# Designing a minibinder against a phage protein

This site on a phage protein poses a problem of mixed chemistry. Its helices expose greasy methionine and phenylalanine side chains among many acidic groups and several basic ones, so a binder has to cover the nonpolar surface while accommodating the charges around it.

The target sequence: MSNTETMTKTSFADYVATQDARNTIQLNIRKYCLMLCDALLMDIERQHPNSGYKFFIEEGRKYHKIVMTDCGGSNSVHAFVDKKTGEVFKPASWKAPAKIVRYNLLSIESREQCFERADWAGGYLYVR

The starting binder, 64 residues in length: MRDRRLRRIFEHMLRYLRRHYRRPRRLTVRSIKRIIRERFPHLGLDDDEIAFLALRLARRFRRQ

The two are predicted to dock like this:
Amino acid sequence: MSNTETMTKTSFADYVATQDARNTIQLNIRKYCLMLCDALLMDIERQHPNSGYKFFIEEGRKYHKIVMTDCGGSNSVHAFVDKKTGEVFKPASWKAPAKIVRYNLLSIESREQCFERADWAGGYLYVR
Amino acid sequence: MRDRRLRRIFEHMLRYLRRHYRRPRRLTVRSIKRIIRERFPHLGLDDDEIAFLALRLARRFRRQ
Repeated sequence: MSNTETMTKTSFADYVATQDARNTIQLNIRKYCLMLCDALLMDIERQHPNSGYKFFIEEGRKYHKIVMTDCGGSNSVHAFVDKKTGEVFKPASWKAPAKIVRYNLLSIESREQCFERADWAGGYLYVR
Repeated sequence: MRDRRLRRIFEHMLRYLRRHYRRPRRLTVRSIKRIIRERFPHLGLDDDEIAFLALRLARRFRRQ
């Protein structure tokens, strides 16, 4: 009676705390991706008001794709962000990131550099 | 509506800072964070959103 309920409660509490932390991390990464999209829109709206450009997230299995729609309606990948680690990559192709990590959205210093440097043309992803 | 919230707040704060500060280009990220917390507590911004806005506002002033 008591030890089974105690063990189940302790094990369940540990499981819930671990899952809550992982869920929080992944929700924060998605939040930061949306904020990155906002930064890119702020940048392009200043330079080309009413241009028709869009930035949005396309969620994949491993990555969030930050996708740009240009004024002609064509989509291109601006960046990849790992859904679990928060690592930011420039694209190598539509389907795959380049291998080198450019920023990490879970590191406060790196995230703030990313948000500060974000440029709709993508030059900030080549700083390394 | 979520899509535009931070951008609308950014534009509002940009106009506020230009209107109420003589030399907004001299505002540091730290000072802008303090101003946001002091003047805009009602917007319910969390620390990540405040940092984001302050970084983008400071950027806007430095490279205008």

All structures here are computational predictions, and each outcome is calculated from the modelled interface rather than measured. Every mutant is made from the best design so far and compared with it. Mutations are always in the binder.

## Helix 3 and the charges around it

The first mutant has R to K at positions 2 and 56. R2 only grazes the target, whereas R56 lies against target A39 and M42 and hydrogen-bonds to the backbone of A39, F115 and A118. The result is a large predicted loss. No reliable pose emerges, so the starting design stays. Lysine may suit this partly greasy spot poorly, but the two mutations cannot be separated.

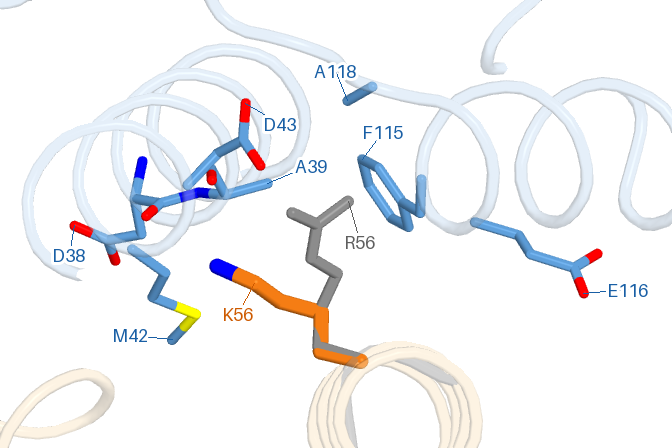
R to K at position 56, overlaid on the earlier pose near target A39, M42 and F115, with the old side chain gray, the new one orange and target residues blue. Only one of the repeated predictions is pictured each time, with dashes for its possible hydrogen bonds; the discussion ignores those that don't recur across predictions.

Next comes R to A at positions 59 and 62, both in helix 3. R59 forms a salt bridge with target D43 and hydrogen-bonds to the backbone of E116 and A118; R62 has no stable contact. Predicted affinity decreases sharply, and the binder cannot be placed with confidence. Position 59 is the likelier cause, since alanine's side chain offers neither charge nor hydrogen bonds.

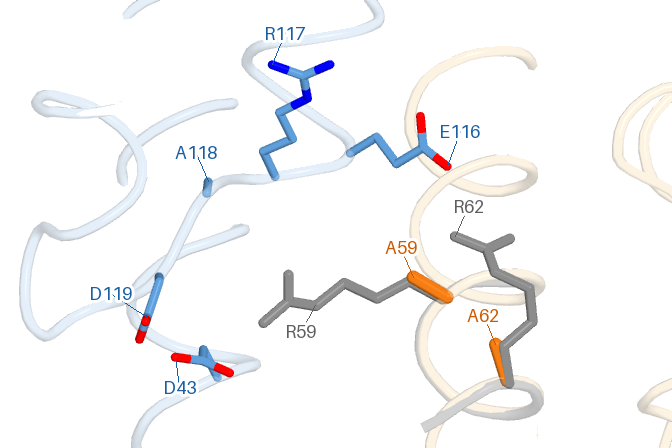
R to A at positions 59 and 62, overlaid on the earlier pose near target D43, E116 and A118.

R to V at position 2 is paired with D to G at position 48. R2 is peripheral, but D48 bridges target K31 and R111 and both packs and hydrogen-bonds with Y32. A large predicted loss follows, with no dependable pose. Glycine removes the counter-charge for this basic patch and may also loosen helix 3.

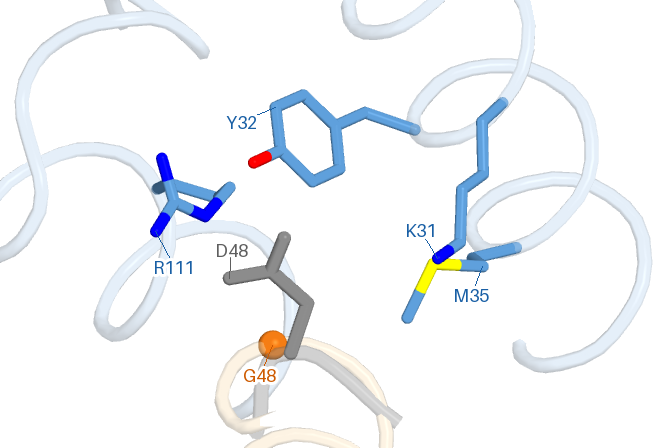
D to G at position 48, with target K31, Y32 and R111.

Another mutant combines H to Q at position 42, in a loop without steady target contact, and R to A at position 60. R60 hydrogen-bonds to the backbone of target M42 and rests on R46 despite their like charges. Predicted affinity decreases steeply. Binder Q42 stays uninvolved and A60 hardly reaches target R46, so the lost contacts at 60 may be responsible.

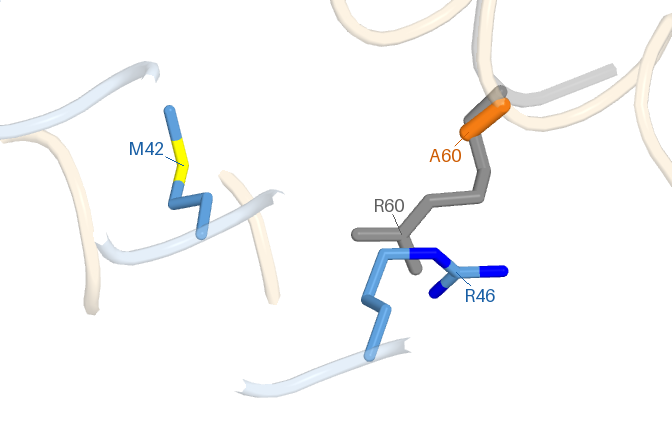
R to A at position 60, with target M42 and R46.

## The hydrophobic center and its rim

R to N at position 7 comes with F to H at position 52. R7, in helix 1, lies along target D38, L41 and M42 and pairs with the charge of D38. F52 sits centrally, against target M35, D38, A39, M42 and F115. The predicted loss is large and the pose uncertain. Either removing the salt bridge or putting a polar ring on greasy surface could explain it.

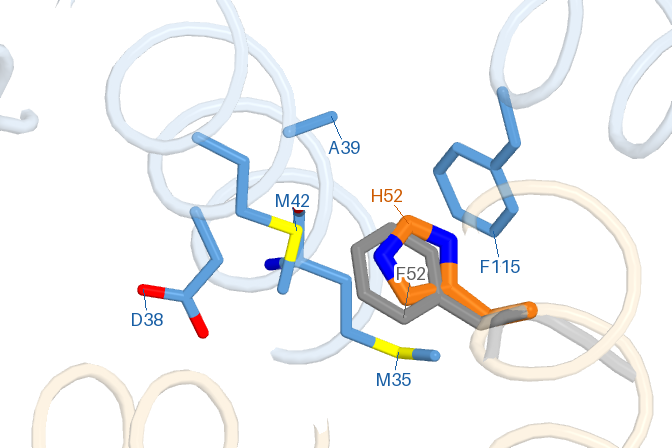
F to H at position 52, overlaid on the earlier pose among target M35, A39, M42 and F115.

Further along helix 3 are L to K at position 55 and R to G at position 63. L55 leans on target E112 and E116, while R63 has no lasting contact. Predicted affinity decreases greatly, leaving no credible pose. Lysine looks like a natural partner for glutamates, but this spot may need packing against their carbon stems instead.

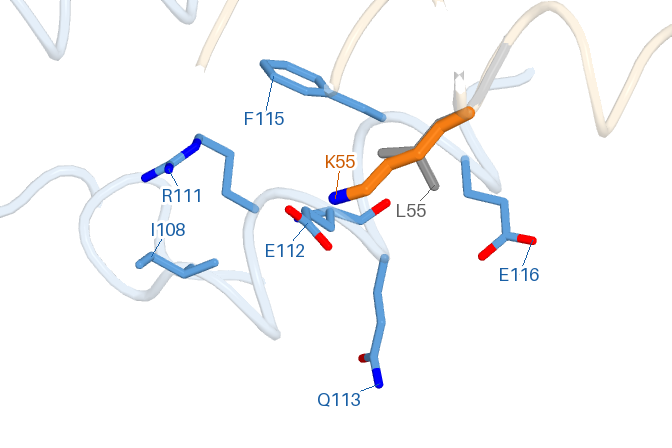
L to K at position 55, overlaid on the earlier pose near target E112, F115 and E116.

The same two residues then change differently: L to I at position 55 and R to A at position 63. This brings a predicted gain, and the mutant becomes the best design so far. I55 keeps both glutamate contacts and adds target F115, while A63 contacts nothing steadily. The branched side chain plausibly fits better, although its effect is not isolated.

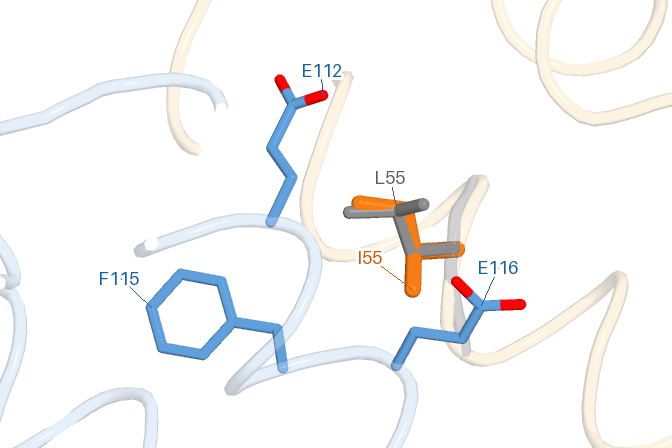
L to I at position 55, with target E112, F115 and E116.

D to R at position 3, a loop residue that just brushes target D38, accompanies I to K at position 55, replacing the side chain on E112, F115 and E116. There is a large predicted loss and no trustworthy pose. A charged amine beside the target's F115 ring may be the trouble.

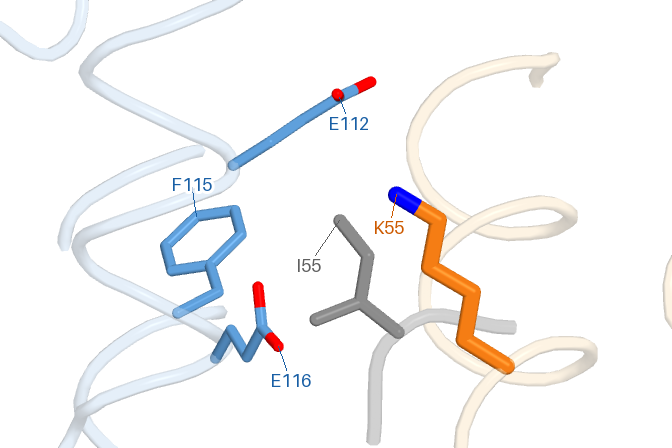
I to K at position 55, with target E112, F115 and E116.

I to K at position 55 appears again, now with R to F at position 60, the residue lying against target M42 and R46. Predicted affinity again decreases sharply, and the pose is unresolved. Three different companion mutations with the same result make K55 the common suspect.

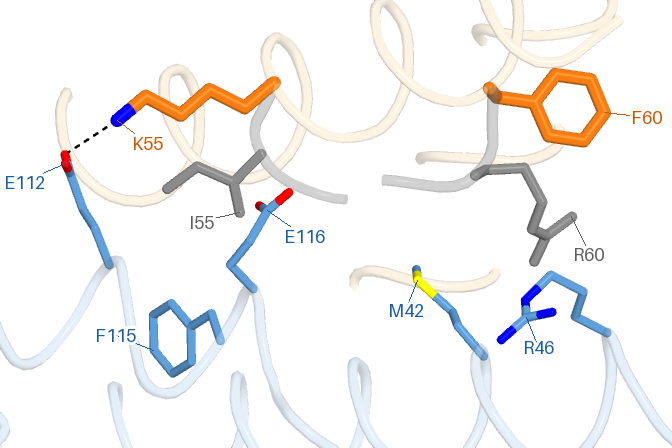
I to K at position 55 and R to F at position 60, with target M42, R46, E112, F115 and E116.

## Helix 1 and the acidic edge

In helix 1, L to A at position 14 and R to A at position 15 replace residues with no steady target contact. Predicted affinity increases, and both mutations are carried forward. Neither alanine engages the target, so the contacts do not explain the gain.

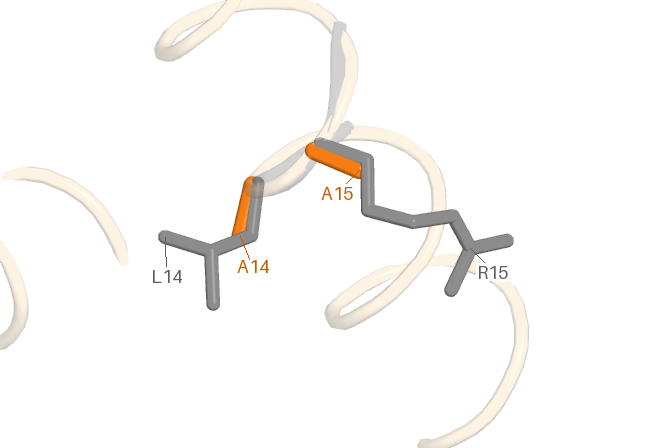
L to A at position 14 and R to A at position 15, with no target residue near enough to draw.

D to S at position 3, now clear of the target, is joined by R to K at position 59, the partner of target D43 and the E116 and A118 backbone. The mutant shows a large predicted loss. S3 grazes target D38, and K59 keeps the backbone bonds but loses the salt bridge. Binder R56 also lets go of D43 and A118, and I55 of F115, suggesting a disturbance shared among neighbors.

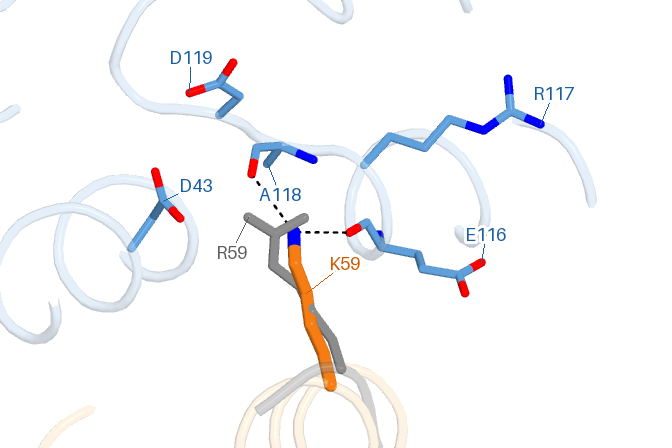
R to K at position 59, with target D43, E116 and A118.

F to Y at position 10, which rests on target M42, comes with R to P at position 22, in a loop without target contacts. A predicted gain makes this the best design so far. Y10 still covers M42, binder R7 now lies against target E45, and binder E49 leaves target M35. P22 makes no contact but might stiffen its loop; neither mutation can be credited alone.

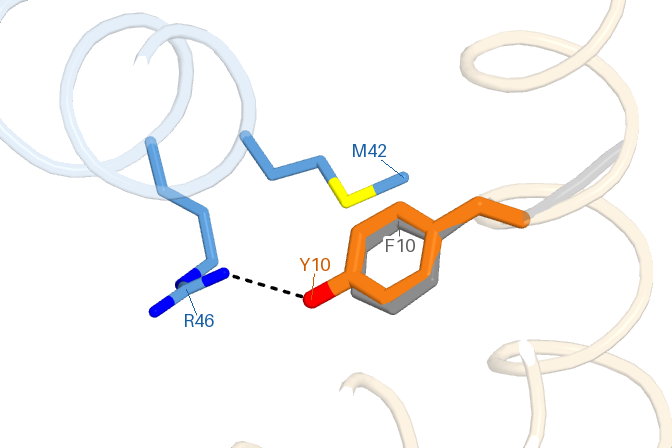
F to Y at position 10, with target M42 and R46.

D to N at position 48 is combined with R to K at position 59. D48 pairs with target K31 and R111, and R59 now with both D43 and D119. Predicted affinity decreases heavily. N48 hydrogen-bonds to Y32 and R111, and K59 holds the target backbone, but neither forms a salt bridge, and binder R56 loses D43 too. A new bridge from binder E49 to target K31 apparently cannot compensate.

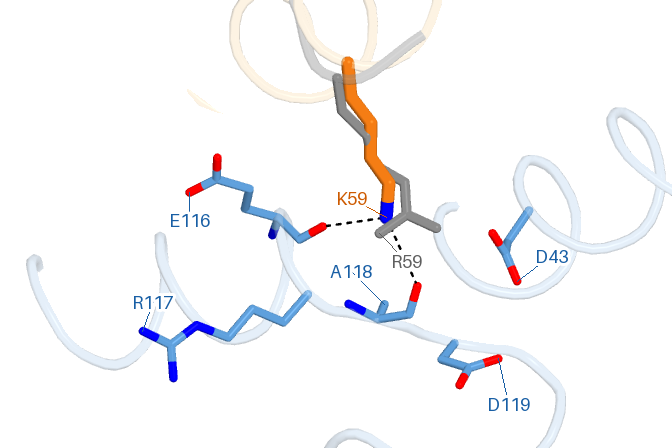
R to K at position 59, with target D43, E116, A118 and D119.

## Around target M42

Y to A at position 10 replaces the ring on target M42, and R to L at position 60 removes a like charge near target R46. The outcome is a predicted loss. A10 still touches M42 and L60 packs against R46, but binder R7 releases D38 and F52 slips off M42. The ring at 10 may help seat these neighbors.

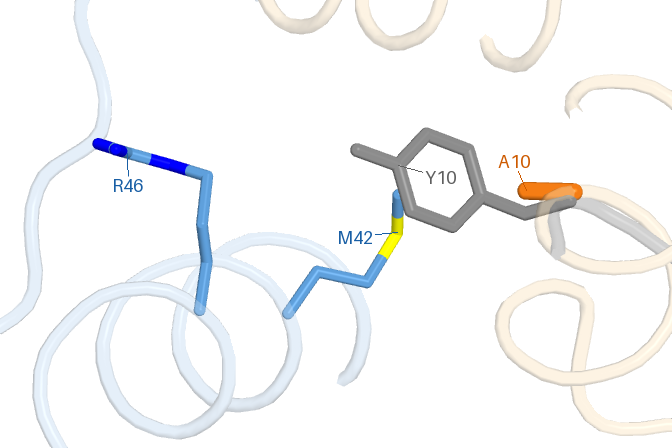
Y to A at position 10, with target M42 and R46.

F to S at position 52 and R to Y at position 59 alter the central ring and the partner of target D43 and D119. The predicted loss is large, with no convincing pose. Serine probably leaves the greasy patch uncovered, and tyrosine cannot make salt bridges.

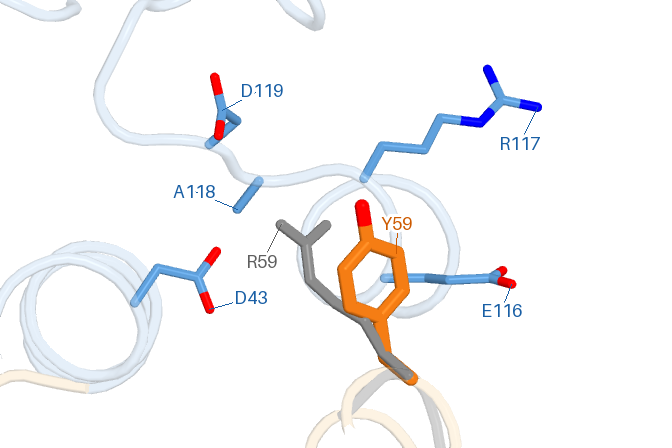
R to Y at position 59, overlaid on the earlier pose near target D43, E116 and D119.

K to P at position 33, where helix 2 skims target E112, goes with F to W at central position 52. Predicted affinity decreases drastically, and no pose is reliable. Tryptophan may be too bulky between target M35, M42 and F115, but proline could equally disrupt helix 2.

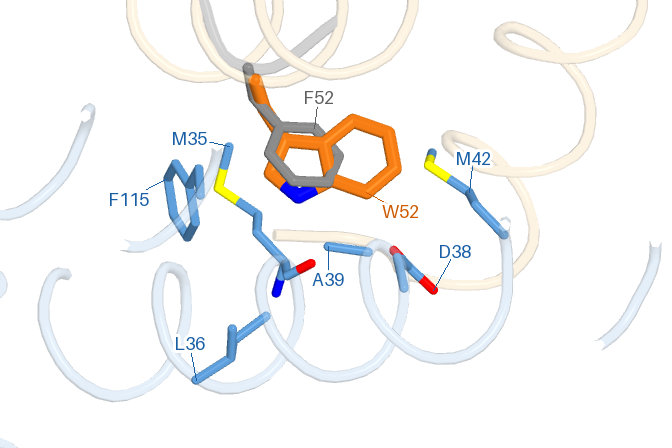
F to W at position 52, overlaid on the earlier pose among target M35, M42 and F115.

R to S at position 2, which brushes target L34, is paired with R to M at position 56. Here R56 bridges target D43, besides its backbone bonds and packing on A39 and M42. Predicted affinity is essentially unchanged, and the mutant is not kept. S2 has no steady contact, while M56 packs against A39, M42 and F115. Nonpolar contact seems able to stand in for arginine's polar bonds.

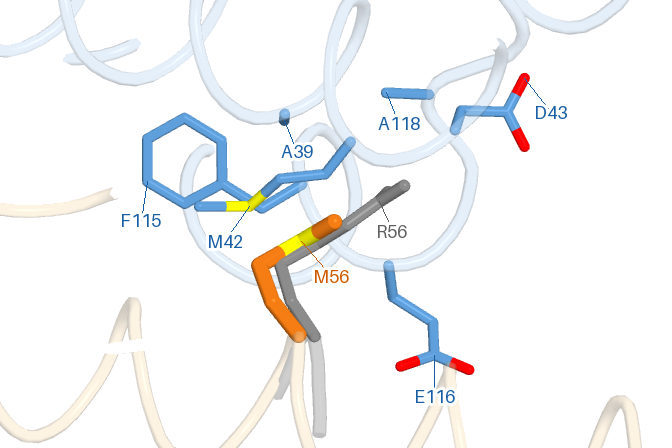
R to M at position 56, with target A39, M42 and F115.

R to Q at position 56 and R to K at position 59 replace both partners of target D43. There is no appreciable predicted change, so the best design so far stands. Q56 retains the A39 and M42 packing and the F115 backbone bond. K59 lies against target R46 and E116 and bonds to the backbone of F115, E116 and A118. Since K59 accompanied large losses beside R56, its effect may depend on its neighbor.

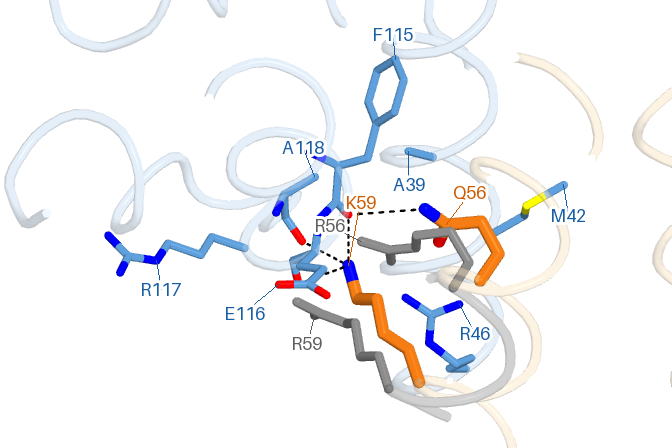
R to Q at position 56 and R to K at position 59, with target A39, M42, R46, F115 and E116.

Y to F at position 10, on target M42, and A to L at position 14, off the interface, restore two starting residues. Predicted affinity holds about level, and neither is adopted. F10 covers M42 as tyrosine did, and L14 makes no steady contact. The earlier gains may therefore owe more to binder A15 and P22, though neither is tested alone.

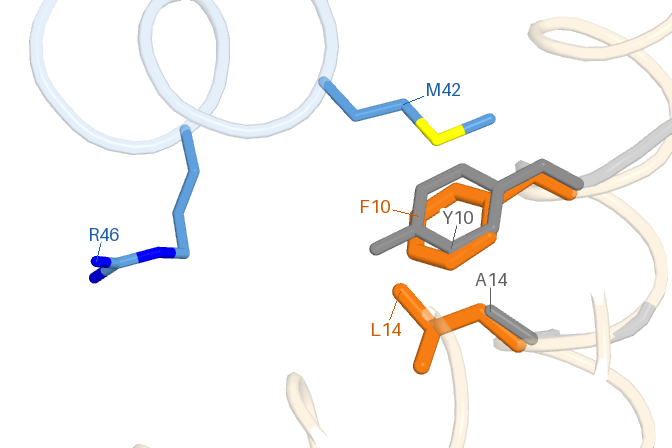
Y to F at position 10 and A to L at position 14, with target M42 and R46.

## What the site asks of a binder

The best design overall carries Y10, A14, A15, P22, I55 and A63. It has a confidently modelled interface and a large predicted gain over the start.

Its sequence: MRDRRLRRIYEHMAAYLRRHYPRPRRLTVRSIKRIIRERFPHLGLDDDEIAFLAIRLARRFRAQ

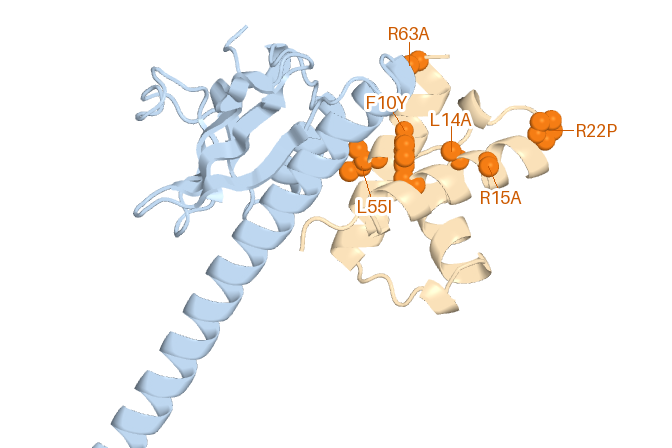
The final complex, with the target pale blue, the binder pale orange and side chains that differ from the start as orange spheres.

The predictions favor a nonpolar center: binder F52 against target M35, A39, M42 and F115, I55 beside it, and either aromatic ring, F or Y, at position 10 over M42. Around this they favor matched charges, with binder D46 and D48 facing target K31, D48 also reaching R111, R7 facing D38 and E45, and R59 facing D43 and D119. Position 56 appears to need a side chain that packs on target A39 and M42, and accepts R, M or Q in the combinations tried.

The predictions disfavor lysine at 55, removing the charge at 48, and replacing F52 or R60. Lysine at 56 is suspect, and at 59 it is tolerated only alongside Q56. Because every mutant carries two mutations, these preferences remain inferences.